A surface crowded with both positive and negative charges is awkward to bind: each polar group that a binder covers gives up water and needs a suitable partner in return. This site, on a HEAT repeat domain-containing protein from Halobacteria, posed that problem with helices rich in glutamate, aspartate and arginine, broken by small hydrophobic patches.

Target sequence: MERTPESFAGAISSGDADRVNDAIDEIESADSVDRVSIYPDLFEACYPVYDSDDGYVRQSVVRFLRDAYPMLEIRIATSDTEQVGGYTIGDLGAGRERLVEILLEALEDDDGRVRRAAVDGFETLSVTFNVAELDAEKRALLATLDDLIEELPEQKAEHAKSAKQSVKRLGLVGSLLTDLDIDSS

Starting antibody Fv: VH: QVQLQQSGPRLVRPSQTLSLTCAISGDSVSNTDSSWSWIRQSPSRGLEWLGRTYYQFDWYNDYAVSVKSRITVNPDTSRNQFTLQLNSVTPEDTALYYCARSNLPFGSTLSKLFDYWGQGTLVTVSS VL: QSALTQPASVSGSPGQSITISCTGTSSNELGYVFMNWYQQHPDKAPKVLLYEVSKRPSGVSSRFSGSKSGNTASLTISGLQAEDQADYHCSSPRNPDRAVFGGGTKLTVL

A model of the two together, with the target as the first chain:
Amino acid sequence: MERTPESFAGAISSGDADRVNDAIDEIESADSVDRVSIYPDLFEACYPVYDSDDGYVRQSVVRFLRDAYPMLEIRIATSDTEQVGGYTIGDLGAGRERLVEILLEALEDDDGRVRRAAVDGFETLSVTFNVAELDAEKRALLATLDDLIEELPEQKAEHAKSAKQSVKRLGLVGSLLTDLDIDSS
Amino acid sequence: QVQLQQSGPRLVRPSQTLSLTCAISGDSVSNTDSSWSWIRQSPSRGLEWLGRTYYQFDWYNDYAVSVKSRITVNPDTSRNQFTLQLNSVTPEDTALYYCARSNLPFGSTLSKLFDYWGQGTLVTVSS
Amino acid sequence: QSALTQPASVSGSPGQSITISCTGTSSNELGYVFMNWYQQHPDKAPKVLLYEVSKRPSGVSSRFSGSKSGNTASLTISGLQAEDQADYHCSSPRNPDRAVFGGGTKLTVL
């Protein structure tokens, strides 16, 4: 498996599920610090593939750029230091903004698979916003999602509402399980 | 209370298709807050998530890289169940197979917490 | 090879405290916040023991506690009892689509 941005773009444009999933697995295996430095190049190489007429290919772009996002804010925020690998939370903002932009575009997609992939991306961003205390970005995103929900037809608006719920949520997943009757024997 | 009941053959020959069924009671396979997974266990690999099906305005599937070319997980809403088909099996597919629910807490798709499991089906792949 | 690394086995005597580790990779940041633990007795399906690193469902003894430091989560069992002899598995999301399990830890109560 080649690791160049061009090689990844070739895989995600192929429409071949095996090649797409292999590319995603490979990038997810890379160290998050290393991914920070390469992410702008990955985005530049892969984003043009979103022009495809094939909804699976557009979904693959969204999945790849979502899963390639390093999320290093989480490690920084949960550590005893102000930086990891030479990066502060502030250094990561440009990559985060680019991801938000494609996820918002994907929420307007005609293909439900693309919209679903975007919802999952906002779920990941919700964790990042909360753990790294990025309240201003969170509020700005919620305002944008409110505008989008008002503009979208009903089918697409449901995915945008799901994204809003994910971004709005304050706690971590799993609070529902404290109410479940789980057999411990 | 949610219960998952598995069924299917326990002996499969190499190159054949392994087929298992998981019947659901106490929940619906189309519940938008739930996803329905197959997980297998062997001494050499431990627990291994294989794939899932779930409903979010349409049906979606996700599959593990290790089996993605051979696996299909299908819902059956009329019988409130979901199935595993694993094609072209080899002795390395011998394992204890579980179905499991992951309940998607309010607004979250990231929890991969498997709160209810089937009883397990030991599938042996041999001549 | 598993993305979550657990010791293959640990042992302890009744009444002792033991700790089982689960170390993620430097590639999976979701594992820093979403770490689940399952207990599995012989011939039984796994059961949820802990979720979100340290949260305990109702019905799970307070002798089980969880913590994390960096990319390593820890399950601690205090006041070890014979019934705690089981396999213990950690799990986290790999990405929004997929889940991963650790290799499992066999706890022997001596």

Binder residues carry HC or LC for the heavy or light chain, numbered sequentially along each, and unprefixed residues belong to the target. All structures and outcomes were computed, and none was checked by experiment. Each candidate was made from the best design so far, the incumbent.

## Candidate 1

HC p.Leu110Asn with LC p.Tyr32His/p.Asn95Arg came out behind the starting design in the prediction. HC Asn110 traded packing on Glu123 for hydrogen bonds to its backbone and Thr124. However, LC His32 lost the hydrogen bond to Arg75 and LC Arg95 the one to Glu28, which may have outweighed that gain.

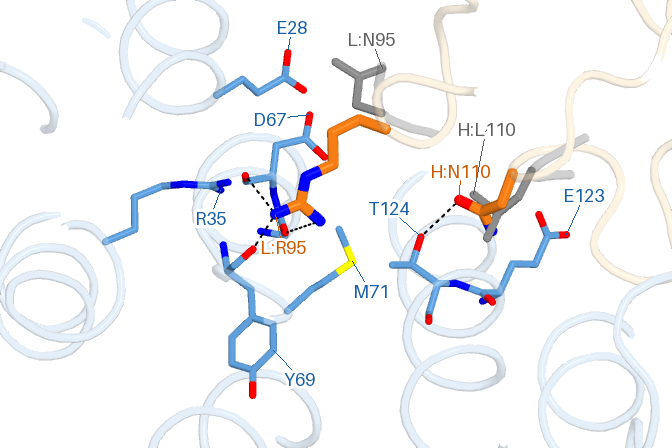
LC p.Asn95Arg and HC p.Leu110Asn near Glu28, Asp67, Glu123 and Thr124, with old side chains gray, new ones orange and target residues blue. Here and below, any dashes link polar atoms that lie close in one sampled model; some don't hold up in repeat predictions, and the text doesn't count them.

## Candidate 2

HC p.Leu113Val with LC p.Ser27Gln/p.Tyr51Phe/p.Ser58Val was predicted to be deleterious. LC Ser27 had hydrogen-bonded to the Glu28 backbone and Arg35, whereas glutamine only skimmed them, perhaps being too long for the space. The shorter HC Val113 lost contact with Leu177.

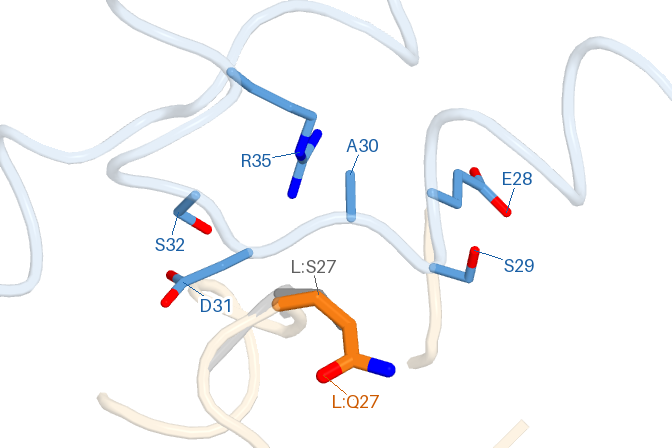
LC p.Ser27Gln beside Glu28, Ser29 and Arg35.

## Candidate 3

HC p.Phe57Lys/p.Phe106Glu/p.Leu110Lys was predicted to be neutral, so the incumbent stayed. The lysines packed against Glu158 and Glu123 as their predecessors had, without forming salt bridges. HC Glu106 lost a backbone hydrogen bond to Arg169.

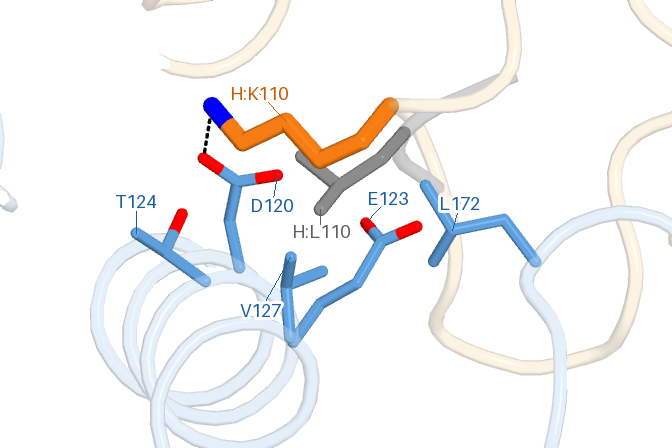
HC p.Leu110Lys near Glu123, Thr124 and Val127.

## Candidate 4

HC p.Ser108Val with LC p.Glu29Gln/p.Leu30Tyr/p.Tyr51Glu scored far below the incumbent. No reliable complex emerged, leaving only the old contacts as clues. Valine could not reproduce the hydrogen bond from HC Ser108 to Glu123, nor neutral glutamine the salt bridge from LC Glu29 to Arg75.

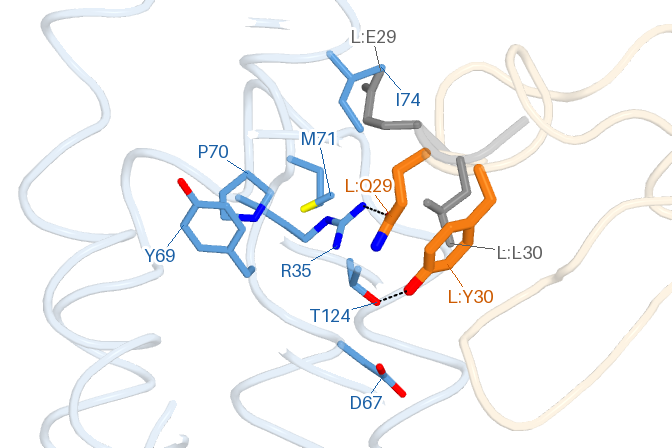
LC p.Glu29Gln/p.Leu30Tyr with Arg35, Met71 and Ile74.

## Candidate 5

LC p.Ser27Lys/p.Tyr32Thr/p.Tyr51Trp fell behind in the prediction. LC Lys27 kept its backbone bond to Arg35 and switched from the Glu28 backbone to that of Ser29. The likelier costs were LC Thr32 losing Arg75 and LC Trp51 losing Leu177.

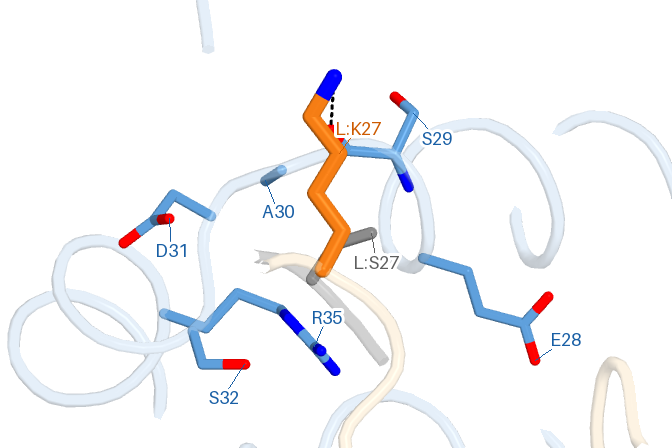
LC p.Ser27Lys beside Glu28, Ser29 and Arg35.

## Candidate 6

HC p.Tyr60Thr/p.Ser108His with LC p.Tyr51His/p.Asn95Tyr scored below the incumbent. HC His108 bonded to both Glu123 and Arg169, but HC Thr60 lost Arg116 and LC His51 lost Leu177. LC Tyr95 exchanged a hydrogen bond to Glu28 for packing around Arg66 and Met71, while nearby LC Asp97 lost its salt bridges. The new contacts apparently did not compensate.

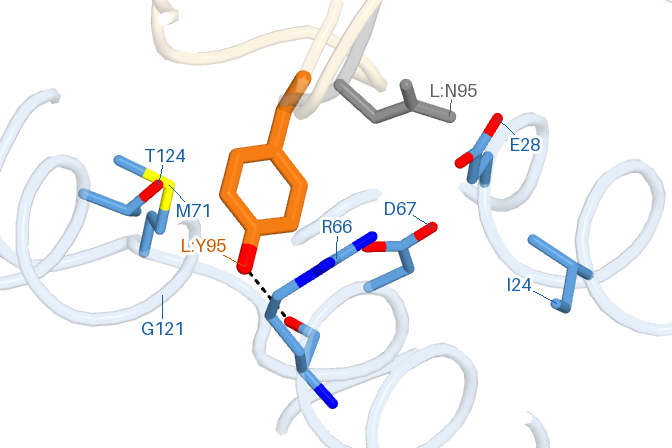
LC p.Asn95Tyr among Glu28, Arg66, Asp67 and Met71.

## Candidate 7

LC p.Ser26Leu/p.Tyr51Gln/p.Ser58Leu/p.Arg94Tyr was predicted to be strongly deleterious, and the binder's placement became uncertain. LC Ser26 had hydrogen-bonded to Asp31, and LC Arg94 had paired with Glu28. Removing the small hydroxyl and the positive charge plausibly disrupted this acidic corner of the interface.

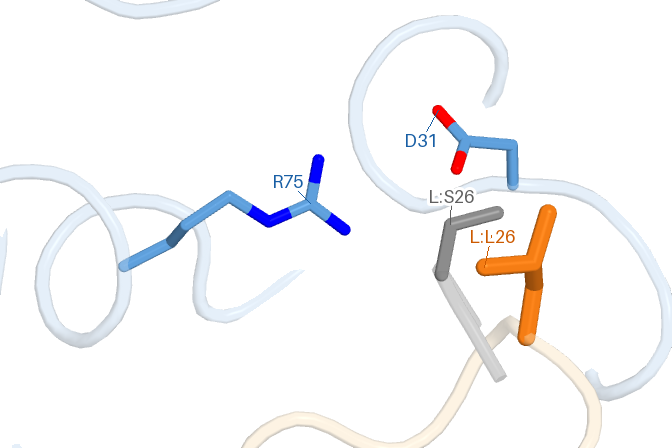
LC p.Ser26Leu with Asp31 and Arg75.

## Candidate 8

HC p.Asp58Phe/p.Pro105Leu/p.Phe106Gly came out ahead in the prediction and became the incumbent. HC Asp58 had made no lasting contact, but phenylalanine lay against Glu158 and His159, and neighboring HC Phe57 now reached Lys161 and Ser162. The other mutations gave up packing on Val173 and a backbone bond to Arg169. Replacing a carboxylate with a ring beside an acidic residue may have helped, though that change was not isolated.

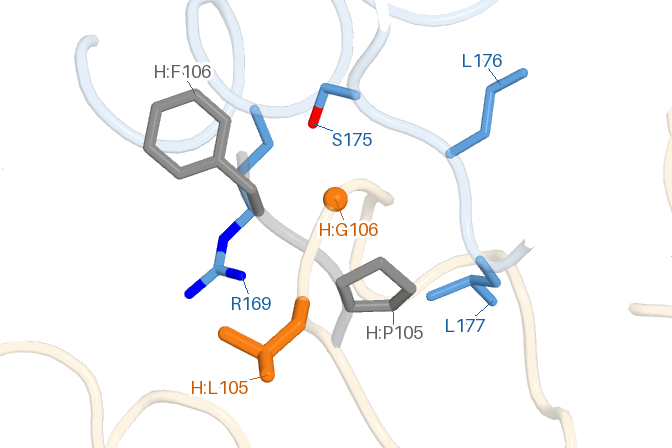
HC p.Pro105Leu/p.Phe106Gly near Arg169 and Leu176, with the old binder overlaid on the new pose.

## Candidate 9

HC p.Tyr60Trp/p.Thr109Asn/p.Leu110Asp with LC p.Glu29Met scored far below the new incumbent and gave no dependable pose. HC Leu110 had rested on Glu123 and Val127, where aspartate would risk repulsion. Methionine could not preserve the salt bridge between LC Glu29 and Arg75.

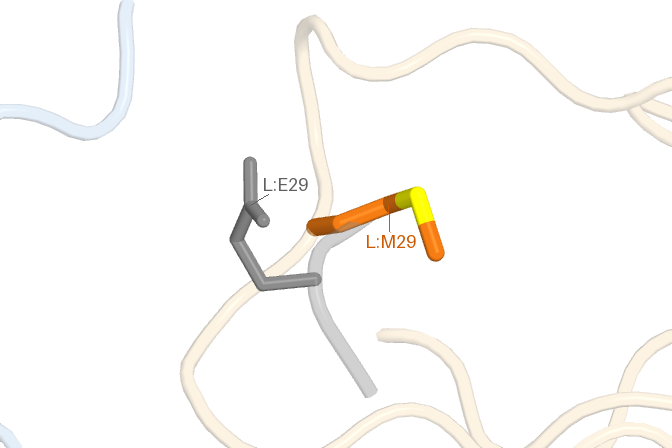
LC p.Glu29Met, with the old binder overlaid on the new pose and no target residue near enough to draw.

## Candidate 10

The prediction put HC p.Phe57Tyr/p.Gly107Met with LC p.Glu29Tyr far behind. LC Tyr29 still touched Met71 and Ile74 but lost the glutamate's bonds to Ser32 and Arg75. LC Ser26 also lost backbone bonds to those residues, suggesting that the ring disturbed the loop, and HC Ser108 no longer bonded to Glu123.

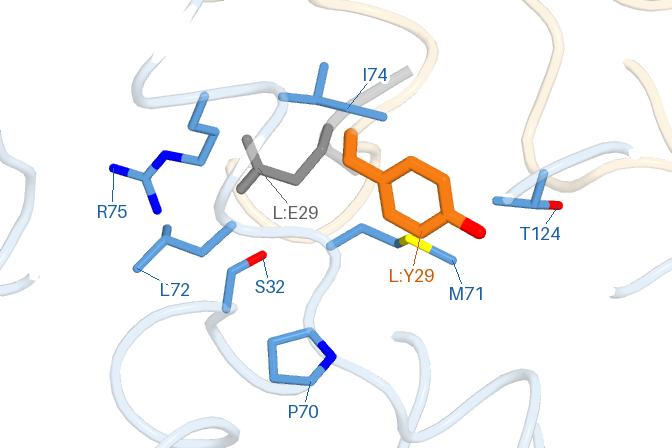
LC p.Glu29Tyr among Ser32, Met71, Ile74 and Arg75.

## Candidate 11

HC p.Ser35Ala/p.Gln56Arg with LC p.Gly31Gln/p.Ala99Leu was predicted to be beneficial, and all four mutations were carried forward. HC Gln56 had only grazed Ser162, while the longer arginine packed against Gln165, despite the like charge of Arg169 nearby. HC Gly107 gained a backbone bond to Arg169. The other three positions had no stable target contact before or after, so contacts cannot explain their contribution.

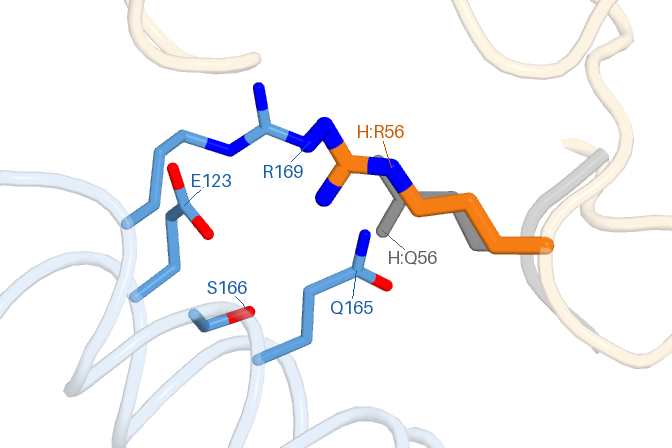
HC p.Gln56Arg near Gln165 and Arg169.

## Candidate 12

HC p.Arg56Ser/p.Tyr60Arg/p.Leu110Arg scored far below this incumbent, with no trustworthy pose. HC Tyr60 had packed against Arg116 and Val119 and bonded to Ser162, so arginine there risked repelling Arg116. HC Ser56 was probably too short to reach Gln165.

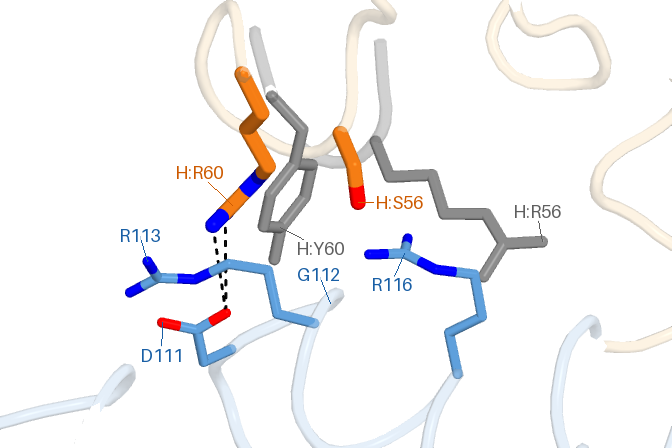
HC p.Arg56Ser/p.Tyr60Arg with Arg113 and Arg116, the old binder overlaid on the new pose.

## Candidate 13

HC p.Phe58Tyr with LC p.Ser27Gln/p.Glu52Val came out far behind in the prediction. The complex could not be modelled reliably. Glutamine may again have broken the bonds of LC Ser27, though the added hydroxyl near Glu158 and His159 could also have mattered.

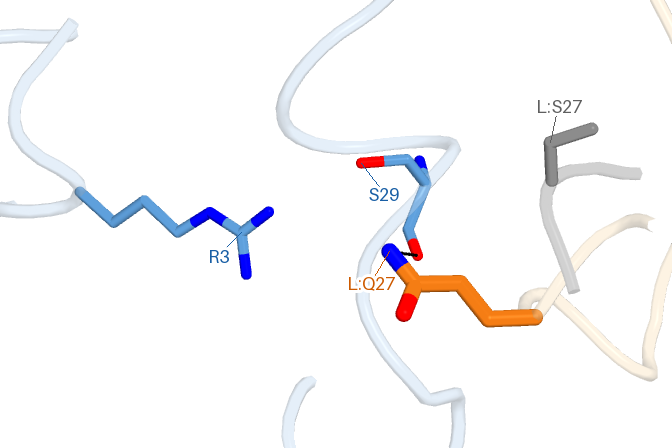
LC p.Ser27Gln with Arg3 and Ser29, the old binder overlaid on the new pose.

## Candidate 14

HC p.Asn61Thr with LC p.Ser26Arg/p.Val33Thr/p.Asn95Asp was predicted to be strongly deleterious and left the pose unresolved. Charge offers a possible reason: arginine replaced a serine bonded to Arg75, and aspartate replaced an asparagine bonded to Glu28.

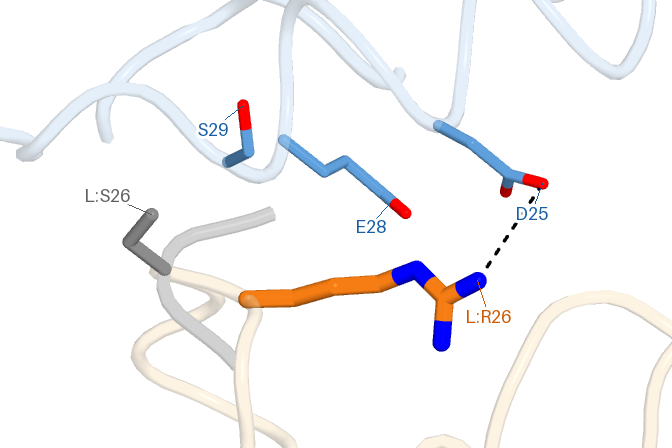
LC p.Ser26Arg with Asp25, Glu28 and Ser29, the old binder overlaid on the new pose.

## Candidate 15

With HC p.Phe57Ser/p.Gly106Gln and LC p.Ser27Trp/p.Val33Ile, the design scored far below the incumbent. HC Ser57 hydrogen-bonded to Glu158 but surrendered the ring's broad packing. Bulky LC Trp27 lay against Arg75 instead of bonding to Glu28 and Arg35, and LC Ser26 lost its backbone bonds to Ser32.

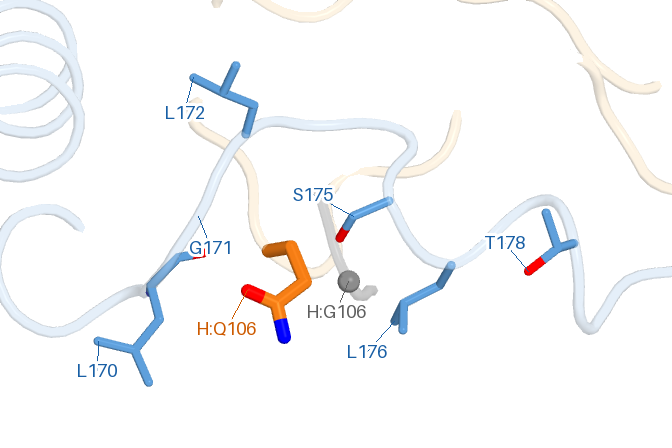
HC p.Gly106Gln near Leu170, Leu172 and Leu176.

## Candidate 16

LC p.Tyr32Phe/p.Arg94Ala/p.Leu99Ala finished far behind in the prediction. LC Phe32 still packed against Arg75 but lacked the hydroxyl to bond with it, and LC Ala94 lost the bond to the Glu28 backbone. The link from HC Gly107 to Arg169 also vanished. Packing alone was apparently insufficient.

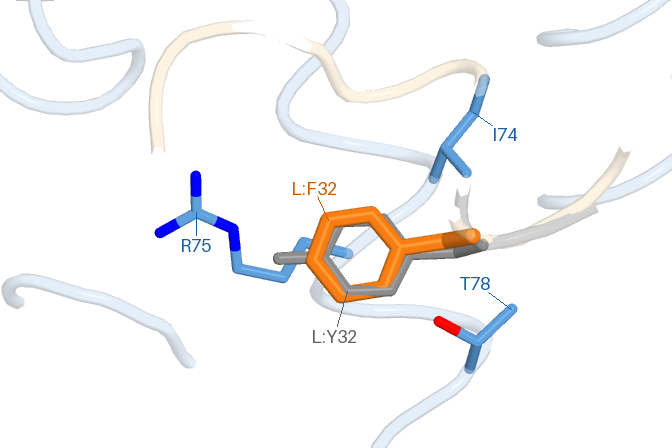
LC p.Tyr32Phe beside Ile74, Arg75 and Thr78.

## Candidate 17

HC p.Gly106Gln/p.Ser108Asp with LC p.Glu52Arg/p.Arg94Tyr was predicted to be highly deleterious, yielding no credible complex. HC Ser108 had hydrogen-bonded to Glu123, which aspartate would likely repel, and replacing LC Arg94 again removed a partner of Glu28.

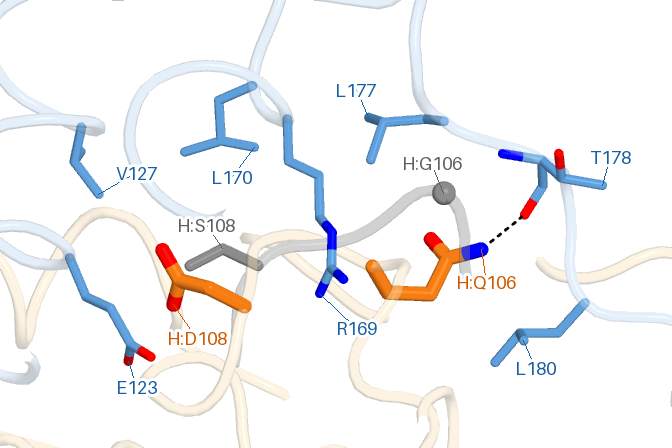
HC p.Gly106Gln/p.Ser108Asp with Glu123, Val127 and Arg169.

## What the predictions favored

Candidate 11 was the best overall, scoring far above the start with a confidently predicted interface. It carried HC p.Ser35Ala/p.Gln56Arg/p.Asp58Phe/p.Pro105Leu/p.Phe106Gly and LC p.Gly31Gln/p.Ala99Leu.

Final sequence: VH: QVQLQQSGPRLVRPSQTLSLTCAISGDSVSNTDSAWSWIRQSPSRGLEWLGRTYYRFFWYNDYAVSVKSRITVNPDTSRNQFTLQLNSVTPEDTALYYCARSNLLGGSTLSKLFDYWGQGTLVTVSS VL: QSALTQPASVSGSPGQSITISCTGTSSNELQYVFMNWYQQHPDKAPKVLLYEVSKRPSGVSSRFSGSKSGNTASLTISGLQAEDQADYHCSSPRNPDRLVFGGGTKLTVL

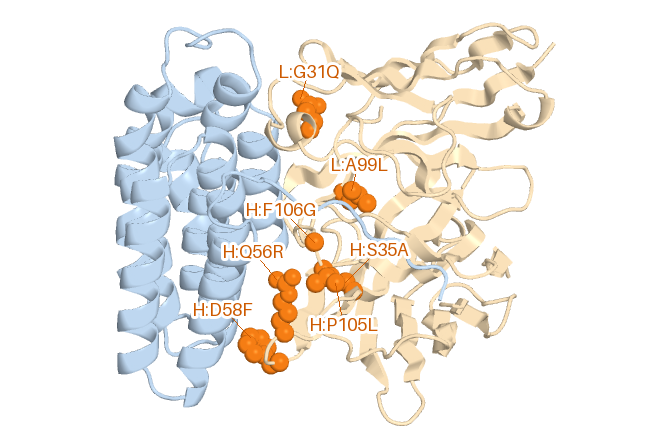
The final complex, with the target pale blue, the binder pale orange and side chains that differ from the start as orange spheres.

Because mutations always came in groups, preferences at single positions remain inferences. On the light chain, the predictions favored keeping a precise polar network: small LC Ser26 and LC Ser27 against the stretch from Glu28 to Arg35, acidic LC Glu29 and hydroxyl-bearing LC Tyr32 at Arg75, and the hydrogen-bond donors LC Arg94 and LC Asn95 at Glu28.

On the heavy chain, they favored broad packing, with aromatic HC Phe57 and HC Phe58 on the helix around Glu158, HC Tyr60 on Arg116 and long HC Arg56 on Gln165. Neutral, polar HC Ser108 and HC Thr109 supplied partners for Glu123.

The predictions disfavored enlarging the light-chain serines, stripping Arg75 or Glu28 of hydrogen-bond partners, and placing acids beside Glu28 or Glu123.